An antibody against the C-terminal domain of an AMP-binding enzyme

A protein surface made largely of loops poses a mixed chemical problem. Exposed backbone groups need hydrogen-bond partners, nonpolar patches need cover, and charged side chains need either a partner or access to water. The target here, an AMP-binding enzyme C-terminal domain-containing protein from Acidobacteriota, presents all of these side by side, and the binder is an antibody Fv. All structures and outcomes below are predictions from a structural model, plausible but untested by experiment.

The target sequence is: MATGDKFFCDSEGYYHYCGRADDMLKVAGMWVSPMEVENALLGHPYIAEAAVVGATDERGLSYSVAHVVLRGNAQGSEKLAAEICEHVKARLVSYKVPREVRFCAELPKTVTGKIQRFKLRGA

The starting heavy and light chains are: VH: EVQLVQSGAEVKKPGASVKVSCEASGYTFAKYGINWVRQATGQGPEWMGWMILKYEVIGYAQKFQGRVTLTGDTSISTAYMELSSLRSEDTAVYYCAREFPRRGYGNDLYFDLWGRGTLVTVSS VL: DIVMTQSPSILSASVGDRVTITCRASQTVKNYLAWYQQKPAEAPKLLIYKASSLYSGVPSRFSGSGSGTEFTLTISSLQPDDFGIYYCQQLYSSSINFGQGTKVEIK

Here is the predicted structure of the unmutated complex.
Amino acid sequence: MATGDKFFCDSEGYYHYCGRADDMLKVAGMWVSPMEVENALLGHPYIAEAAVVGATDERGLSYSVAHVVLRGNAQGSEKLAAEICEHVKARLVSYKVPREVRFCAELPKTVTGKIQRFKLRGA
Amino acid sequence: EVQLVQSGAEVKKPGASVKVSCEASGYTFAKYGINWVRQATGQGPEWMGWMILKYEVIGYAQKFQGRVTLTGDTSISTAYMELSSLRSEDTAVYYCAREFPRRGYGNDLYFDLWGRGTLVTVSS
Amino acid sequence: DIVMTQSPSILSASVGDRVTITCRASQTVKNYLAWYQQKPAEAPKLLIYKASSLYSGVPSRFSGSGSGTEFTLTISSLQPDDFGIYYCQQLYSSSINFGQGTKVEIK
Repeated sequence: MATGDKFFCDSEGYYHYCGRADDMLKVAGMWVSPMEVENALLGHPYIAEAAVVGATDERGLSYSVAHVVLRGNAQGSEKLAAEICEHVKARLVSYKVPREVRFCAELPKTVTGKIQRFKLRGA
Repeated sequence: EVQLVQSGAEVKKPGASVKVSCEASGYTFAKYGINWVRQATGQGPEWMGWMILKYEVIGYAQKFQGRVTLTGDTSISTAYMELSSLRSEDTAVYYCAREFPRRGYGNDLYFDLWGRGTLVTVSS
Repeated sequence: DIVMTQSPSILSASVGDRVTITCRASQTVKNYLAWYQQKPAEAPKLLIYKASSLYSGVPSRFSGSGSGTEFTLTISSLQPDDFGIYYCQQLYSSSINFGQGTKVEIK
């Protein structure tokens, strides 16, 4: 079994994969799945890739940051960032909406193509 | 009527620049992406870049980065593509095309409305 | 960039024939693939989007299928008006790439 993976056994004896515990975010006392938010972001017509990570402000409060690669080699804007947040707000409950959207030319990846979210933390 | 009207054919010398216009009518110009695609004789289409003025977003294909500049003027619903440092291999028909997102989720970067094209000929 | 390779380059067929054109992507594009028809001296016209969805006003003899890296455009019964060049286009990645084209000639 993979180290760090979480499972639970339901009442019928089936094991369910819950994802990695170290990938979950806690924002305003509420758990946020980066994957759920990333899927909502990827539903946006101008987003090619997305990664959601946690951050901490100067007061020690946790918040979420969306790192986004746009289609068409575009550079982002404050107007587009606001529109992306409205896109997520229309689909998810408010505490799951990223506090910040950052536009990137590329996301860091492993040799197998997996996004390395730990390289985005603390940015 | 929904349409894209492009400027007329151009003949240029190597090293010059060309600016092609694309005037939109019949829809809200600034809300949708305008793409620029060129096609040399006997070749497939080649995407050059896109913009969407409402969100102040512009993107360029890597091949054209540094030579192409996209601009627009929402007051006259017109997009412009300027290509600099022209070479003979830049001879092509240049199209503007609107992307029109389908209602719903997903990537809807399909070009459903095209201008008639602008022939740009680069010759000595 | 994702390389989009079409086959055949040229296809000669008779009115009424079933015609199939293929498009292969150098890496996955999921279902973000479109098909266009281009007649001489005209701009391309959209036929199929999202690999298999028929664009409004396109005759039902056109259909698309596939996902990932391999896609097909099928014309179930070729009509005289269907001659021209067909292009596939991927819109999954941050680049946008077209195939080199397939010319359909009517015998």

Numbering runs sequentially along each chain. Antibody residues are marked heavy or light, and the others belong to the target. The site joins a loop carrying Pro45 and Tyr46, a loop running from Arg71 to Ser77, and a helix bearing Lys79, Leu80 and Glu83. Each design makes one edit to the baseline, the best design so far.

Heavy L109Y changes a CDR-H3 leucine that rests against Arg71. Predicted binding is essentially unchanged, and the baseline stays. The tyrosine rests on Arg71 too, while heavy Trp50 gains contact with that arginine and heavy Ile58 loses its backbone hydrogen bond to Gln75. Either side chain can apparently cover the arginine, with no net benefit from a ring.

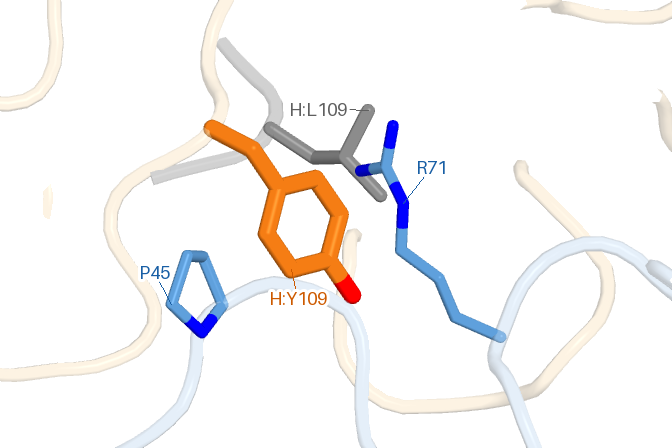
Heavy L109Y is shown near Pro45 and Arg71, with the old side chain in gray, the new one in orange and target residues in blue. Here and below, any dashes link polar atoms that lie close in one sampled model; a bond that most other predictions lack is treated as absent in the text.

Heavy R103P replaces a CDR-H3 arginine that has no lasting contact with the target. The modelled interface improves, and this design becomes the baseline. Proline makes no steady contact either, so the contacts do not explain the gain. One possibility is that a long, positively charged side chain is a liability this close to the target.

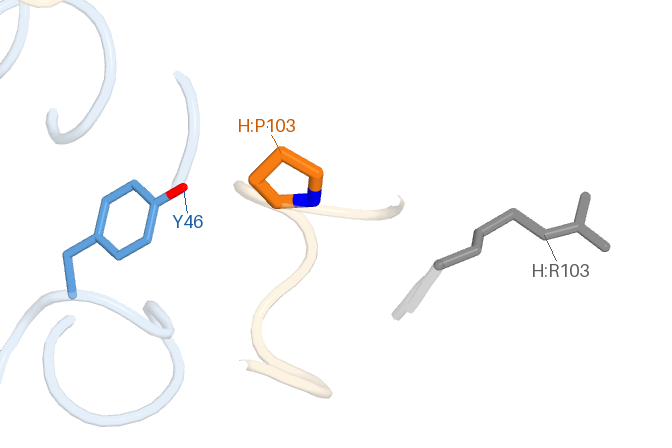
Heavy R103P is shown beside Tyr46, with the two designs superimposed.

In CDR-H2, heavy I58L alters a residue whose backbone hydrogen-bonds to the backbone of Gln75. The design is predicted to bind worse and is dropped. The bond survives, leaving no obvious cause at the interface. Isoleucine branches next to the backbone and favors an extended strand, so it may support this segment better than leucine does.

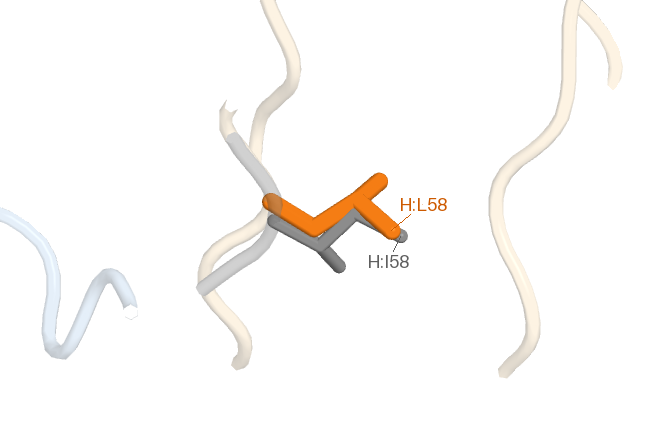
Heavy I58L is shown with no target residue close enough to be drawn.

Heavy Y55I edits a CDR-H2 tyrosine that lies against Tyr46, Leu80 and Glu83 and hydrogen-bonds to Ser77 through its backbone. This edit is predicted to weaken binding greatly and is discarded. The model no longer places the antibody reliably. Isoleucine is hydrophobic but short, and probably cannot span loop and helix as the flat ring does.

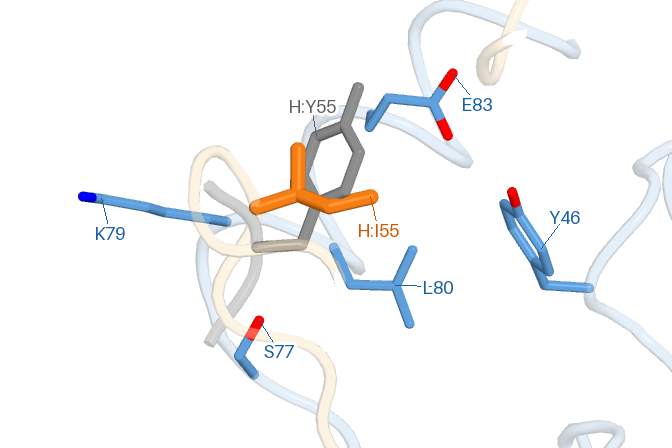
Heavy Y55I is shown among Tyr46, Ser77, Lys79, Leu80 and Glu83.

Light L91I acts on a CDR-L3 leucine that only grazes Arg71. The design scores level with the baseline, which is retained. The isoleucine's backbone hydrogen-bonds to Arg71, and heavy Asn107 now touches and hydrogen-bonds to Tyr46. These additions bring no predicted advantage, and the two similarly sized aliphatic residues appear interchangeable here.

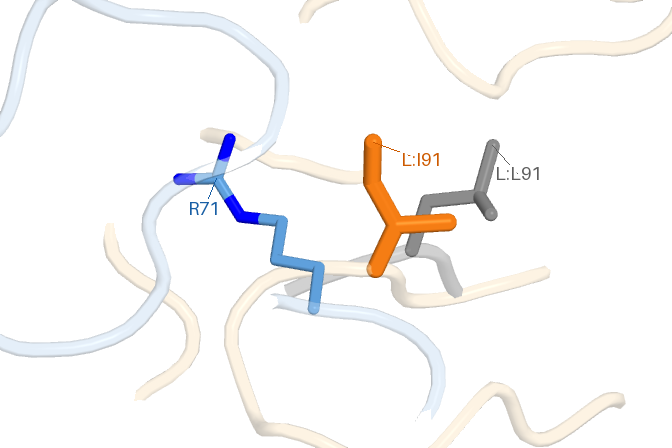
Light L91I is shown next to Arg71.

Heavy G106Y puts a ring on a CDR-H3 glycine that brushes Gly43, His44 and Pro45. The edit is predicted to diminish binding and is left behind. No dependable arrangement of the complex emerges. Glycine allows close approach and unusual backbone angles, and tyrosine may take away either.

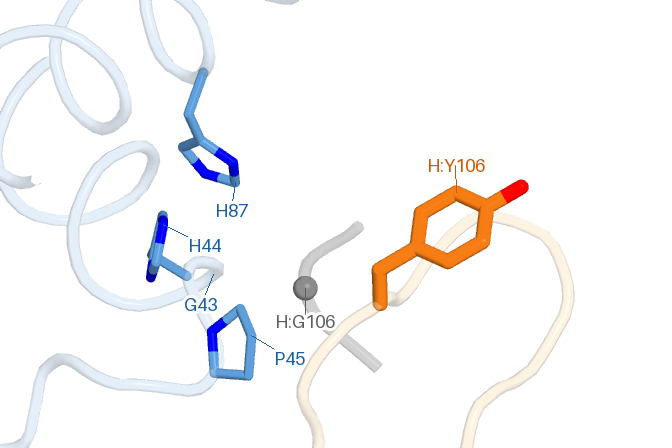
Heavy G106Y is shown near Gly43, His44, Pro45 and His87, with the two designs superimposed.

With heavy I52W, tryptophan replaces a CDR-H2 isoleucine that sits against Tyr46. The modelled interface deteriorates sharply, so isoleucine stays. The antibody's position becomes uncertain, and new contacts cannot be assigned. The space beside Tyr46 probably admits a compact aliphatic group but not a double ring.

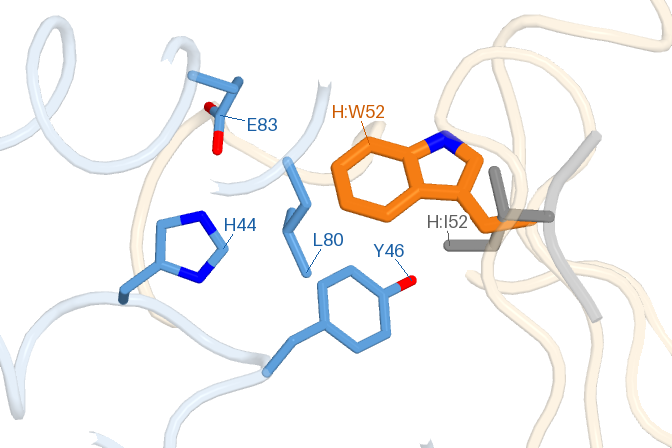
Heavy I52W is shown with His44, Tyr46, Leu80 and Glu83.

Heavy Y55R returns to the tyrosine that covers Tyr46, Leu80 and Glu83. The design scores far below the baseline and is set aside, again without a trustworthy binding geometry. Arginine has reach and could in principle pair with Glu83, but it would also bring charge near Leu80 and Lys79. Together with the isoleucine result, this suggests a need for a broad aromatic surface.

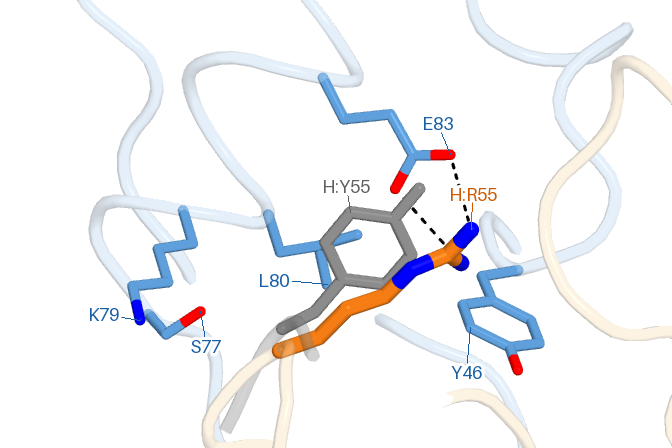
Heavy Y55R is shown among Tyr46, Ser77, Lys79, Leu80 and Glu83.

Heavy G59I adds a side chain to a CDR-H2 glycine in faint contact with Gly72, Asn73 and Ala74. The design is predicted to bind much worse and is not kept. The model cannot settle on a placement. The flanking heavy Ile58 and Tyr60 both hydrogen-bond to this target loop through their backbones, so a branched side chain between them probably pushes the chains apart.

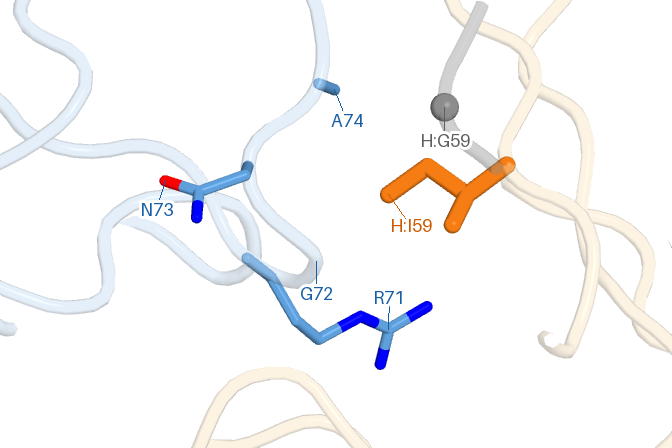
Heavy G59I is shown opposite Arg71, Gly72, Asn73 and Ala74.

Heavy W50S shrinks a CDR-H2 tryptophan that presses on Tyr46, Gly72 and Ala74 and hydrogen-bonds to the Gly72 backbone. A large loss of binding is predicted, and the baseline stands. The complex has no well-defined geometry. Tryptophan offers a wide nonpolar face and a hydrogen-bond donor together, and serine is probably too short to supply either at this distance.

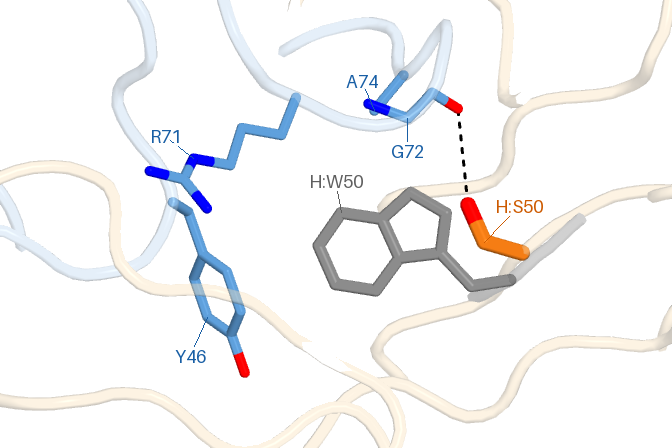
Heavy W50S is shown with Tyr46, Arg71, Gly72 and Ala74.

Heavy V57H changes a CDR-H2 valine that nestles against Leu80. This edit is predicted to weaken binding severely and goes no further. No reliable contacts can be read from the model. A larger, polar ring is probably a poor match for a close hydrophobic contact with leucine.

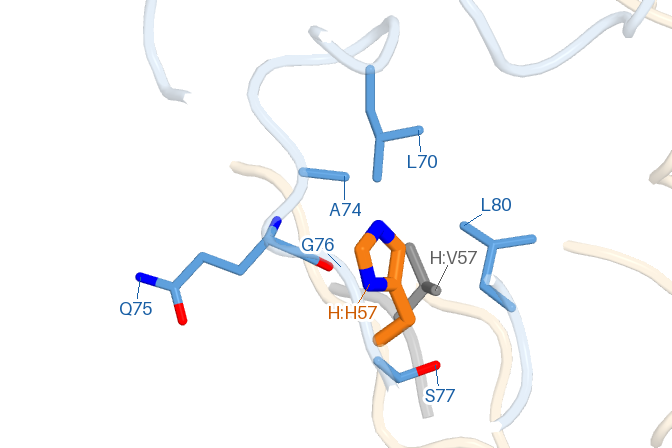
Heavy V57H is shown near Leu70, Ala74, Gln75, Ser77 and Leu80, with the two designs superimposed.

Light L91Y tries an aromatic residue in place of the leucine at the edge of Arg71. The design scores below the baseline, and leucine remains. The antibody's placement is doubtful. Since isoleucine is tolerated, the greater bulk or the polar hydroxyl of tyrosine may be the difficulty.

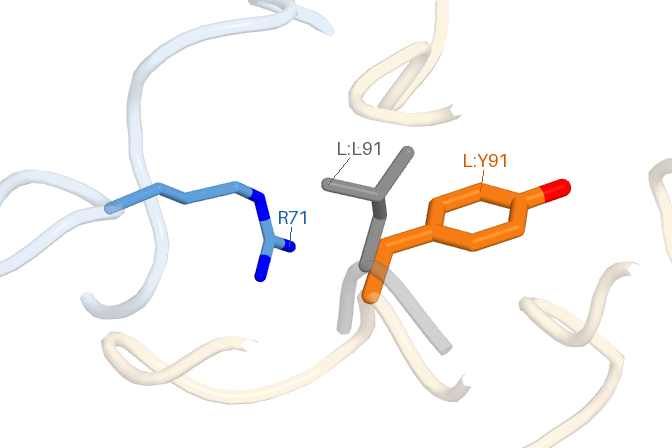
Light L91Y is shown next to Arg71.

Heavy P103L revisits the CDR-H3 proline, which has no consistent target contact. Predicted binding holds about steady, and proline is kept. Leucine reaches His44, Pro45, Tyr46 and Glu83, but heavy Tyr55 loses touch with Tyr46 and heavy Leu109 with Arg71, so gains and losses may cancel. Because leucine does as well as proline, the earlier improvement probably owes more to removing arginine than to stiffening the loop.

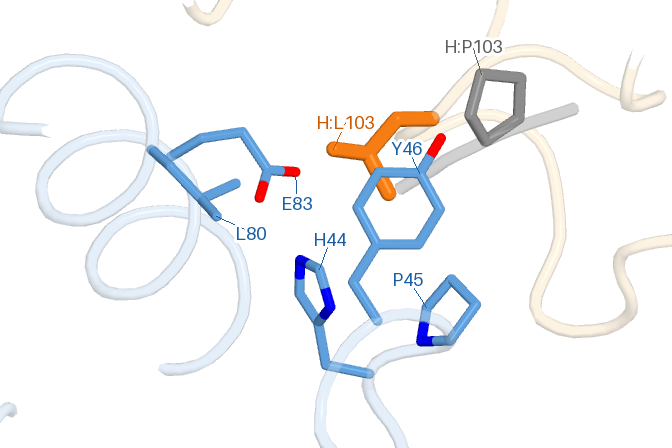
Heavy P103L is shown with His44, Pro45, Tyr46, Leu80 and Glu83.

At the base of CDR-H3, heavy E99L replaces a glutamate that hydrogen-bonds to Tyr46. The edit is predicted to boost binding greatly, and the design becomes the baseline. Leucine lies against Tyr46, heavy Pro101 settles on Pro45, and heavy Pro103 meets His44 and Tyr46, although heavy Leu109 loses contact with Tyr46. Burying a carboxylate costs much of its hydration, which a hydrogen bond may not repay. A nonpolar residue probably avoids that cost and lets CDR-H3 close on the patch.

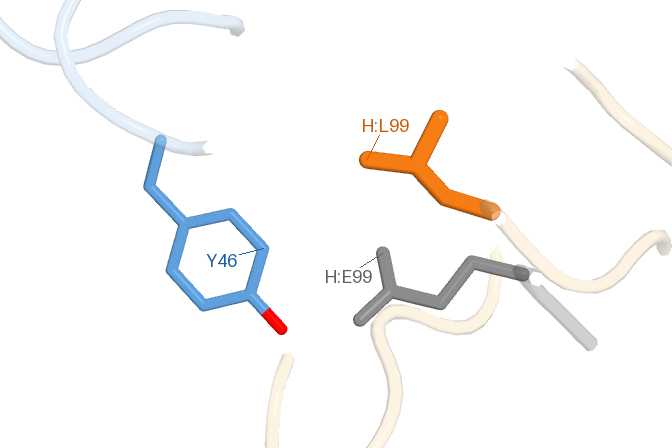
Heavy E99L is shown beside Tyr46.

Light I96F enlarges a CDR-L3 isoleucine that has no persistent contact with the target. The design is predicted to bind better and takes over as the baseline. The ring reaches Arg71 and Gly72, while light Tyr32 gains a hydrogen bond to Arg71 and light Ser95 one to Asn73. Heavy Trp50 gives up contact with Arg71, and heavy Tyr55 with Tyr46 and Lys79. Phenylalanine probably fills space that isoleucine leaves open, with a flat face suited to arginine and exposed glycine backbone.

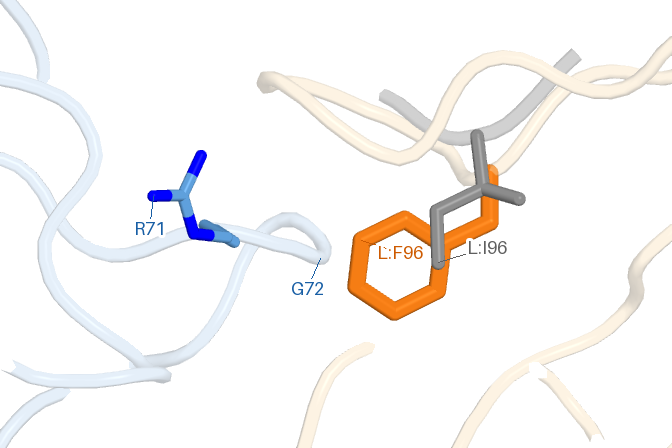
Light I96F is shown with Arg71 and Gly72.

Light L91Q places a polar amide where leucine skims Arg71. The modelled interface deteriorates greatly, and the edit is rejected. Glutamine hydrogen-bonds to Arg71 through its backbone, heavy Leu109 gains contact with Tyr46, and light Ser94 with Asn73. However, heavy Pro101 and Pro103 leave Pro45, and heavy Asn107 loses its hydrogen bond to the Leu42 backbone. Taken with the isoleucine and tyrosine results, this suggests that a medium-sized nonpolar residue here helps hold the neighboring CDR-H3 in place.

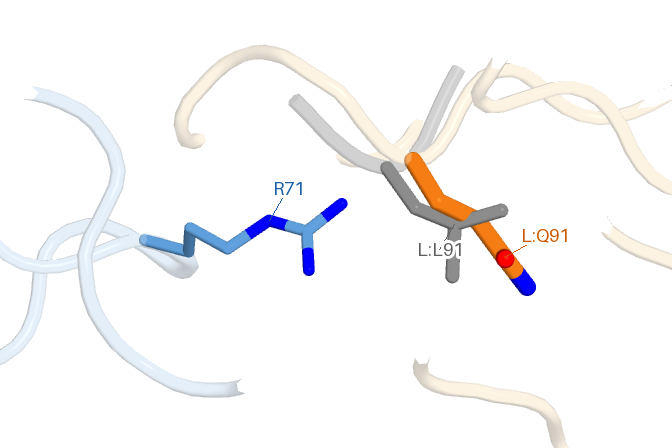
Light L91Q is shown next to Arg71.

The best design carries heavy R103P, heavy E99L and light I96F. It is predicted to bind much better than the starting antibody, and its interface is modelled with confidence. Its sequences are: VH: EVQLVQSGAEVKKPGASVKVSCEASGYTFAKYGINWVRQATGQGPEWMGWMILKYEVIGYAQKFQGRVTLTGDTSISTAYMELSSLRSEDTAVYYCARLFPRPGYGNDLYFDLWGRGTLVTVSS VL: DIVMTQSPSILSASVGDRVTITCRASQTVKNYLAWYQQKPAEAPKLLIYKASSLYSGVPSRFSGSGSGTEFTLTISSLQPDDFGIYYCQQLYSSSFNFGQGTKVEIK

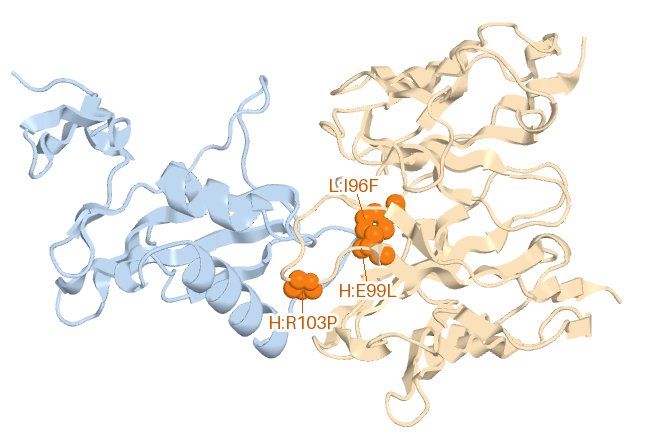
The final complex is shown with the target in pale blue, the antibody in pale orange and the side chains that differ from the start as orange spheres.

Against this target, the predictions favor a closely fitted CDR-H2, with tryptophan at heavy 50 across Tyr46 and Gly72, an aromatic ring at heavy 55 over Leu80 and Glu83, and compact hydrophobic residues at heavy 52 and 57. They favor isoleucine at heavy 58 and glycine at heavy 59, where the backbone runs along the target loop. Heavy Glu56 keeps a salt bridge to Lys79, though no edit tests its value.

Around Pro45 and Tyr46, the predictions favor a nonpolar CDR-H3, with leucine at heavy 99, proline or leucine at heavy 103, and glycine kept at heavy 106. Around Arg71 and Gly72 they favor phenylalanine at light 96, backed by leucine or isoleucine at light 91, while heavy 109 accepts leucine or tyrosine. They disfavor charge near the Tyr46 patch, bulk at the close-fitting positions, polar groups in place of aliphatic ones at heavy 57 and light 91, and loss of the CDR-H2 aromatic rings.